User: The target is a bacterial Mop domain-containing protein: MRFSARNQLRGTVKSIKLGAVMGEVIMTLPDGQEIVSAITRTSIEALNLKEGEAVVAIIKSTEVMLGRNEE
The starting minibinder is: DNTILPLPTLFVVEAGGEQLVVAARRKRDIATLRRFISRIVDAETDAEMFRVLGRMLRYAIDNGLPYSIADLNQ

In silico complex, binder last:
């Protein structure tokens, strides 16, 4: 796997749902936060993802958004 | 439902060489974004999928949700 200027968020596959073109993969991070992703069905099949297995979410560093916990 | 979660739920869509990220903390926005994801997954063609993705992005913009789009090939 080759990466360029990207963040890697480690988690566990919670669920997988396949469609004709895309699939949904939901993963959980160690703190309980969820990431709901949609990627191509072909990508899911190529990664051989299964529920309960370790997975890494890859987010380009320039897409990191900052916020504060207020109100 | 206006309940606000302590941590945002992240919605990540990877299609057409690009990645869209939307963050939401309000349960109402999370539910709406989950419905957009469901429709993207139910799409039978690339054209249908991209139309729904565009509506998802429009929702994020119109409701002031944090979002970002990046080219995965750069």
């Amino acid at each position: 796997m080759r990466f360029s200027a990207r963040n890697q968020l480690r988690g566990t596959v919670k669920s997988i749902k396949l469609g004709a073109v895309m699939g949904e993969v939901i993963m959980t991070l160690p703190d309980g936060q969820e990431i709901v992703s949609a990627i191509t069905r072909t990508s899911i099949e190529a990664l051989n993802l299964k529920e309960g297995e370790a997975v890494v979410a890859i987010i380009k560093s320039t897409e990191v958004m900052l916020g504060r916990n207020e109100e | 439902d206006n309940t606000i979660l302590p941590l945002p739920t992240l919605f990540v869509v990877e299609a057409g060489g690009e990645q869209l990220v939307v963050a939401a903390r309000r349960k109402r926005d999370i539910a709406t974004l989950r419905r957009f994801i469901s429709r993207i997954v139910d799409a039978e063609t690339d054209a249908e999928m991209f139309r729904v993705l565009g509506r998802m992005l429009r929702y994020a913009i119109d409701n002031g949700l944090p979002y970002s789009i990046a080219d995965l090939n750069q």
Where do they meet?

Reply: The binder's first strand pairs with target E34 to A38, its helices cover the patch around target M22, and its other strands reach target I58 to M65. These structures and all effects on binding come from computation, with nothing measured. Each variant is compared with the parent, the best design so far.

User: What do P8Y and A70H do?

Reply: Loop residue P8 hydrogen-bonds through its backbone to target Q33, while third-strand A70 lies against target K60 and E63. Predicted affinity decreases sharply. Y8 keeps its bond, but H70 loses a backbone bond to E63, and binder D71 and Q74 lose theirs to K60. Histidine may crowd this stretch, though neither edit is isolated.

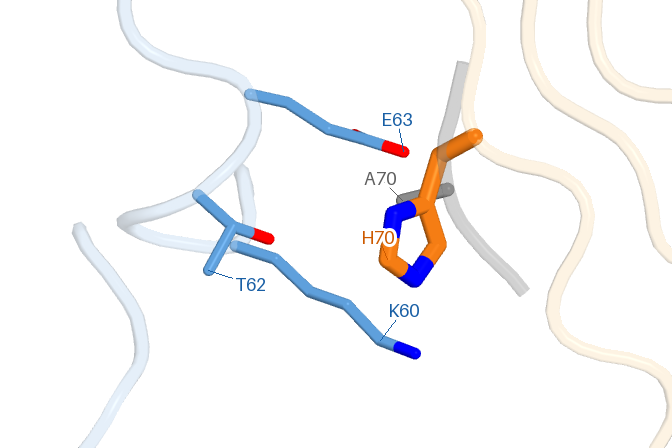
A70H, with the old side chain gray, the new one orange, and target K60, T62 and E63 blue. Dashes in these pictures mark polar contacts in a single prediction; the description keeps to bonds found in a majority of the models.

User: And T9V with R34Q?

Reply: First-strand T9 touches target E34, and first-helix R34 touches target V36. The variant ranks worse. V9 keeps its contact, but Q34 has no lasting partner, suggesting that arginine's reach helps.

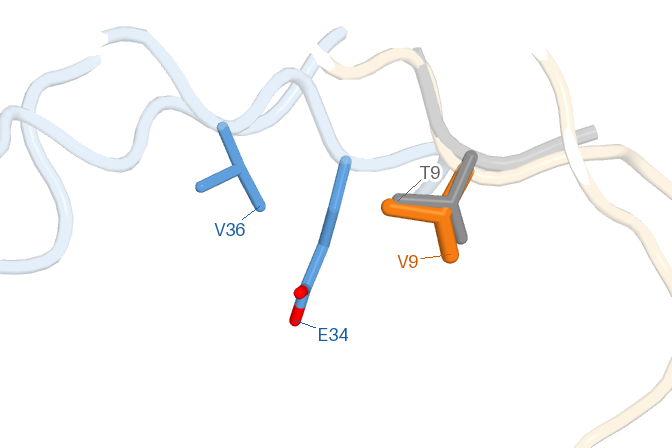
T9V beside target E34 and V36.

User: What about V13A and E44A?

Reply: First-strand V13 rests on target A38, and loop residue E44 grazes target A20 and V21. The modelled interface deteriorates. A13 hardly reaches A38, A44 makes no stable contact, and binder M49 leaves target M22. Trimming the valine probably loosens the nonpolar packing.

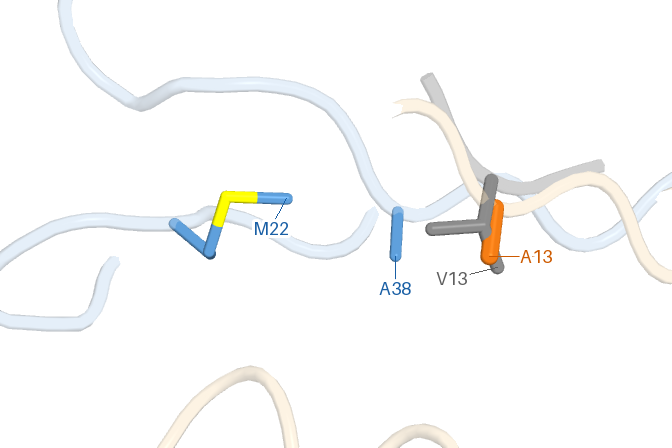
V13A near target M22 and A38.

User: How does V12S with V13L fare?

Reply: Binder V12 pairs its backbone with target V36 and A38 and leans on target S37, while V13 meets A38. By the model, this variant is less likely to bind. Strand pairing survives and L13 still meets A38, but S12 loses S37 and binder M49 again leaves M22. Backbone pairing apparently needs support from well-fitting side chains.

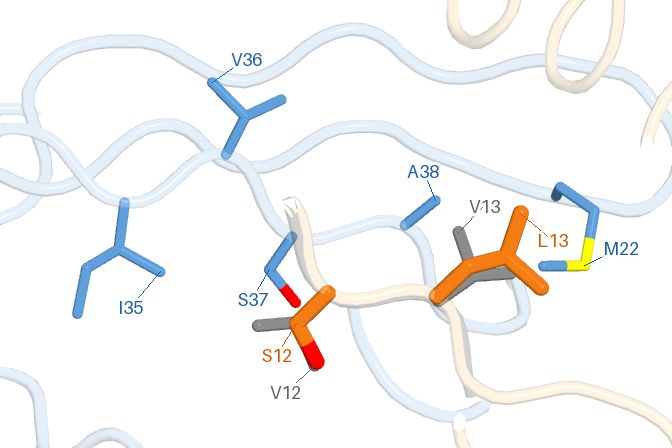
V12S and V13L with target M22 and I35 to A38.

User: What happens with R28E and T45S?

Reply: First-helix R28 has no regular target partner, and loop residue T45 brushes target V21. The ranking is essentially unchanged. E28 and S45 behave like the residues they replace, so these peripheral positions seem tolerant.

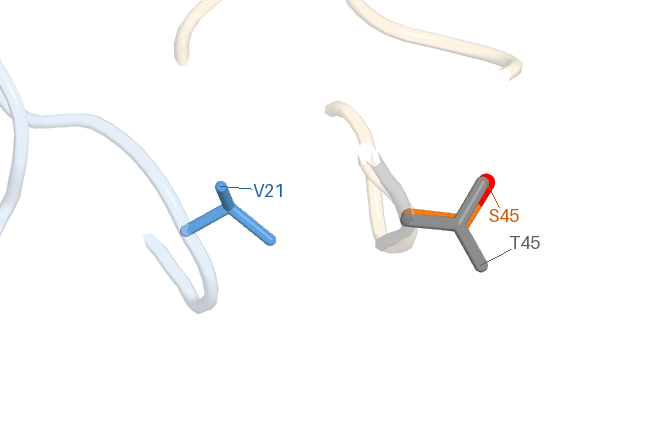
T45S next to target V21.

User: And V12L with S68T?

Reply: V12 contacts target S37, and third-strand S68 lies against target E63 and M65. Predicted affinity holds about level, so the parent stays. L12 preserves the S37 contact that serine loses, consistent with a preference for nonpolar side chains. T68 adds hydrogen bonds to E63, without a net benefit for the pair.

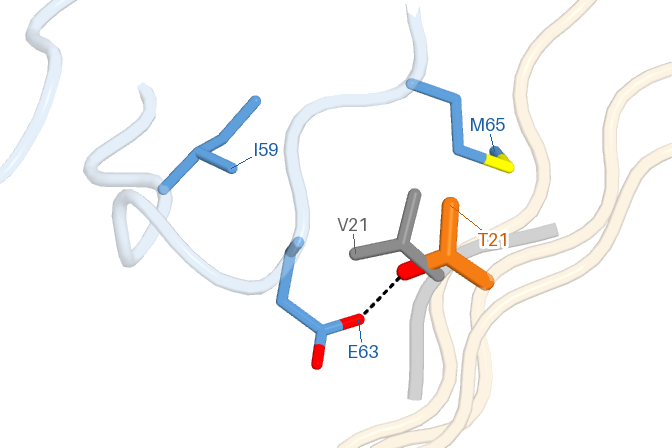
V12L along target I35, V36 and S37.

User: What do P8E and Q19D change?

Reply: P8 bonds to target Q33, and second-strand Q19 to the backbone of target I58. The modelled interaction gets weaker. E8 keeps its bond. D19 forms a salt bridge with target K60 but sits near negatively charged target E63, and binder A70, D71 and Q74 lose their backbone bonds. The salt bridge may not repay that disruption.

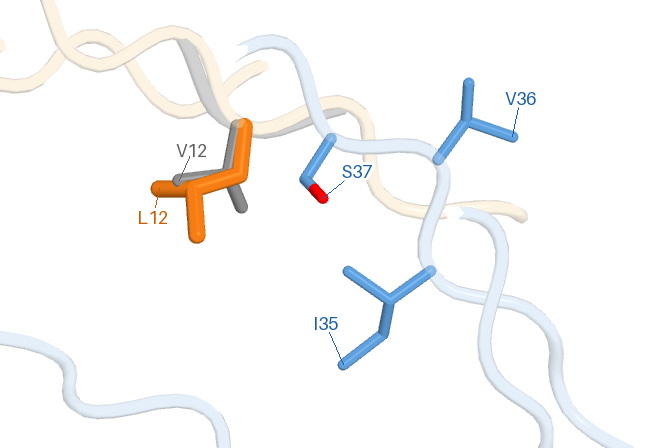
Q19D among target I58, I59, K60 and E63.

User: How about L5S and D46E?

Reply: Loop residue L5 makes no lasting contact, and second-helix D46 skims target V21. This variant ranks better and becomes the parent. S5 remains unengaged and E46 still only skims V21, so these contacts do not explain the gain.

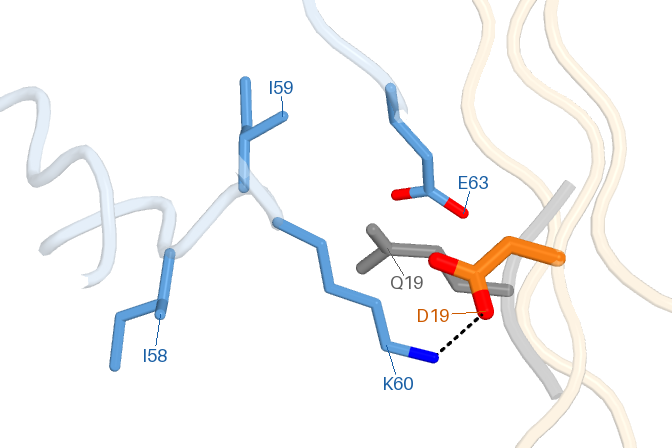
Q19D, the preceding variant's edit, beside target I58, K60 and E63.



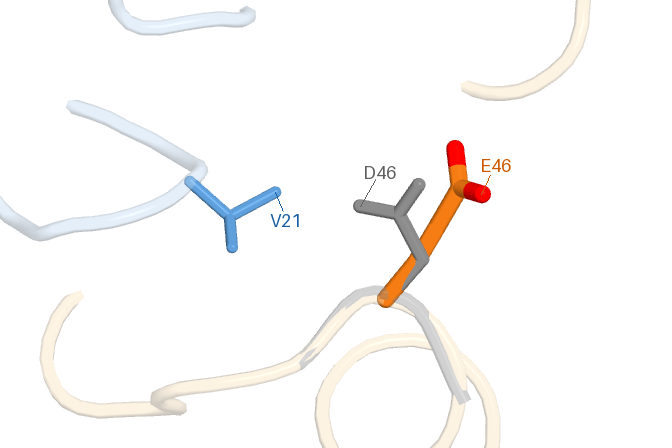
D46E beside target V21.

User: What follows from R34L and D71W?

Reply: In this parent, binder R34 forms a salt bridge with target E34, and third-strand D71 bonds through its backbone to target K60. Predicted affinity decreases. L34 trades the bridge for contact with target V36, while W71 disengages. Either lost polar interaction could contribute.

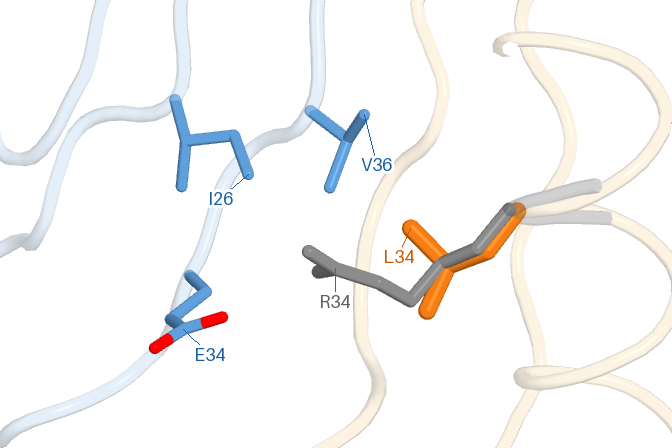
R34L near target I26, E34 and V36.

User: And A70I with D71N?

Reply: Both binder residues engage target K60, and A70 also meets target E63. The modelled interface deteriorates. I70 touches both, but the edited positions lose their backbone bonds, and binder Q19 releases target I58. As with histidine, extra bulk at 70 may displace the strand.

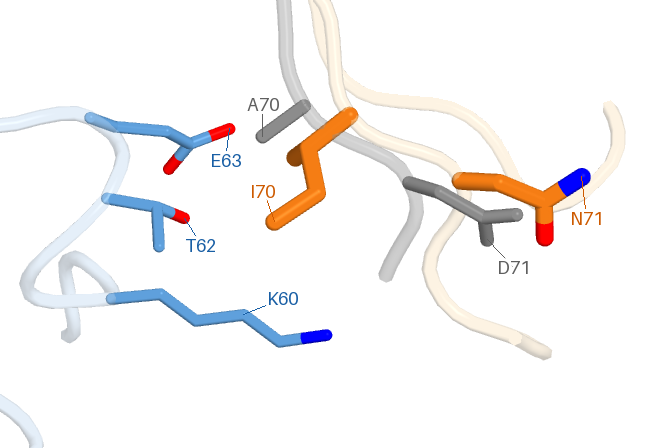
A70I and D71N by target K60, T62 and E63.

User: What about E14N and A23P?

Reply: First-strand E14 pairs with the backbone of target A38, while second-strand A23 has no stable partner. The modelled interaction gets stronger, and both edits carry forward. N14 keeps the pairing and adds target I39, and P23 reaches target M65. The added packing plausibly helps, though the credit cannot be divided.

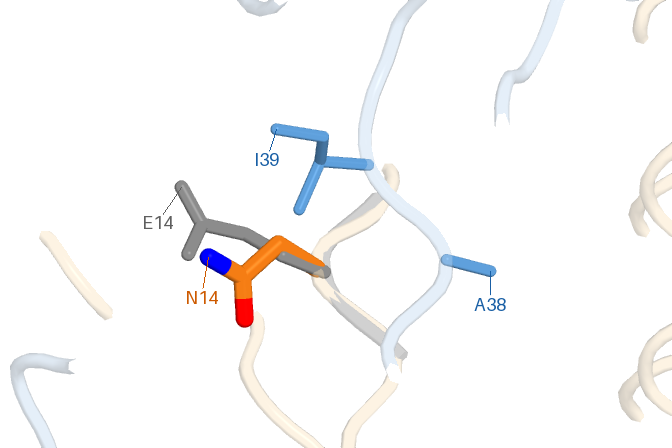
E14N alongside target A38 and I39.

User: How do V12L and V21F compare?

Reply: Binder V12 now touches target S37 and I59, and binder V21, on the second strand, meets target I59, E63 and M65. The variant ranks about level with the parent, which stays. L12 adds target I35, whereas F21 loses I59 and nearby hydrogen bonds disappear. Gains and losses may cancel.

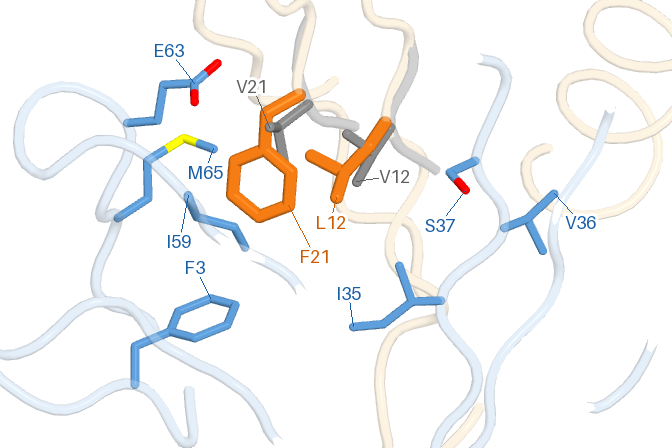
V12L and V21F amid target I35, S37, I59, E63 and M65.

User: And A15G with M49Y?

Reply: First-strand A15 lightly touches target M22, and second-helix M49 sits against it. The model makes this variant much less likely to bind. Y49 still meets M22, but G15 does not, and binder D42 loses its salt bridge with target K17. Glycine may loosen the strand, or tyrosine may fit less readily than flexible methionine.

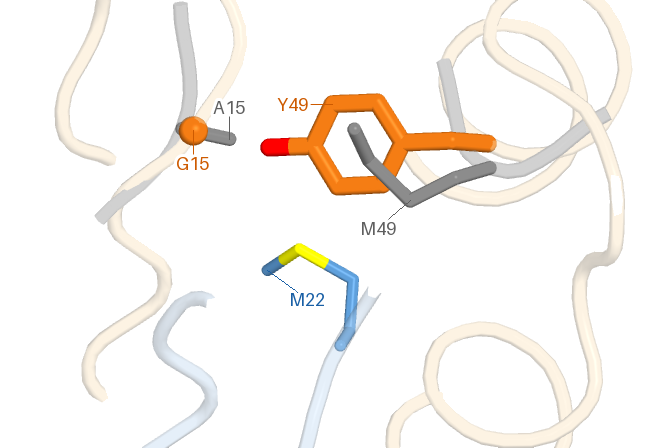
M49Y and A15G around target M22.

User: What do Q19R and I37E do?

Reply: Q19 bonds to the backbone of target I58 and K60, while first-helix I37 covers target E24, V36 and A38. Predicted affinity decreases steeply. R19 exchanges its bonds for a salt bridge with target E63. E37 bonds to the A38 backbone but brings negative charge near E24. Both that repulsion and the loss of glutamine's bonds are plausible costs.

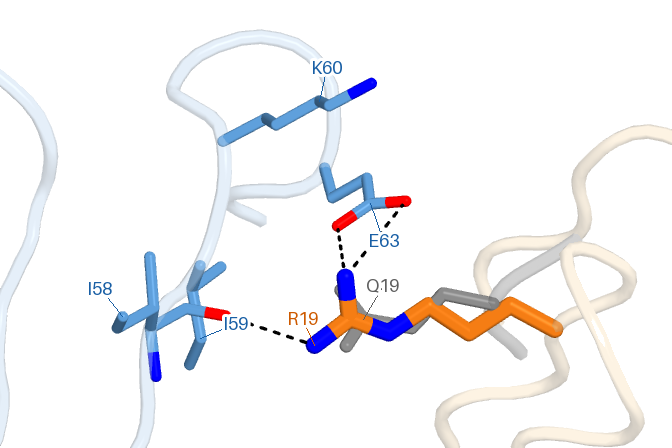
Q19R facing target I58, I59, K60 and E63.

User: How about V41H with A70H?

Reply: First-helix V41 nestles against target K17, G23 and E24, and A70 against target K60 and E63. The variant ranks far worse. The model cannot place the binder reliably, so new contacts are unknown. Crowding is possible, but A70H also appears in an earlier large decline, so V41H cannot be singled out.

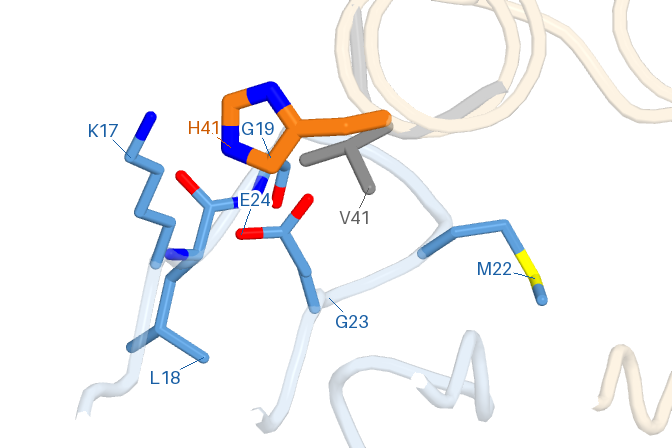
V41H near target K17, G23 and E24.

User: And I40N with Q74R?

Reply: First-helix I40 lies on target M22, while terminal Q74 now only grazes target K60. The modelled interface deteriorates greatly. Neither replacement holds a contact, and the binder shifts, separating its V12 from target S37 and its I37 from target V36. Losing a hydrophobic anchor at 40 seems the likelier cause.

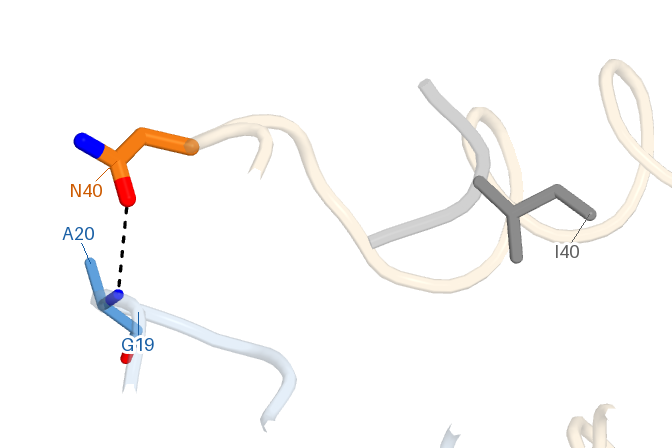
I40N near target G19 and A20, with the old binder laid onto the new pose.

User: What happens with D71S and Q74D?

Reply: D71 has its backbone bond to target K60, which Q74 brushes. Predicted affinity is about the same, and the parent stays. S71 and D74 preserve those contacts, suggesting that backbone placement matters more than charge at 71.

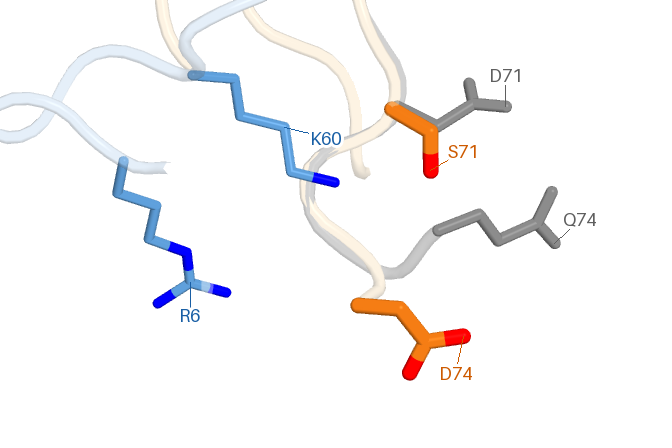
Q74D and D71S by target R6 and K60, with the old binder laid onto the new pose.

User: And T3D with S68V?

Reply: Loop residue T3 has no persistent partner, and S68 touches target E63 and M65. The modelled interface improves, so both edits are kept. D3 stays unengaged, while V68 meets target S61 and M65, and binder V21 and A70 let go of E63. Valine may suit the nonpolar methionine better, although its effect is not isolated.

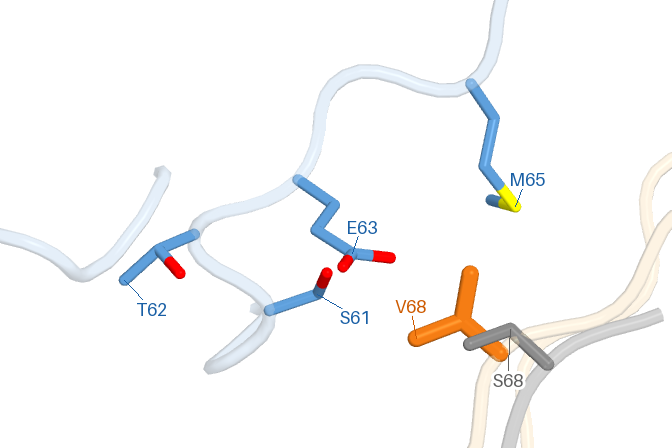
S68V among target S61, T62, E63 and M65.

User: Which design ranks best overall?

Reply: The one carrying T3D, L5S, E14N, A23P, D46E and S68V ranks far better than the start: DNDISPLPTLFVVNAGGEQLVVPARRKRDIATLRRFISRIVDAETEAEMFRVLGRMLRYAIDNGLPYVIADLNQ

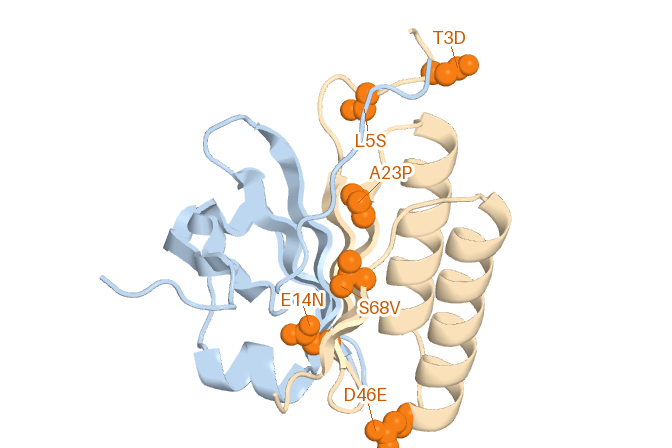
The final complex, with the target pale blue, the binder pale orange and the changed side chains as orange spheres.

User: What does this target want from a binder?

Reply: The predictions favor a strand whose positions 10, 12 and 14 pair with the backbone of target E34, V36 and A38, supported by valine or leucine at 12 and valine at 13. Hydrophobic binder I37, I40, V41 and M49 cover the surface around target M22 and V36, flanked by salt bridges from binder R34 to target E34 and binder D42 to target K17.

They also favor neutral Q19 for bonding to the target backbone, small A70 and a backbone bond from 71 at target K60, and nonpolar V68 against target M65. N14 and P23 are favored as a pair. The changes to avoid, judging from paired edits, are bulk at 70, either charge at 19, an acid at 37, and polar or undersized replacements around target M22.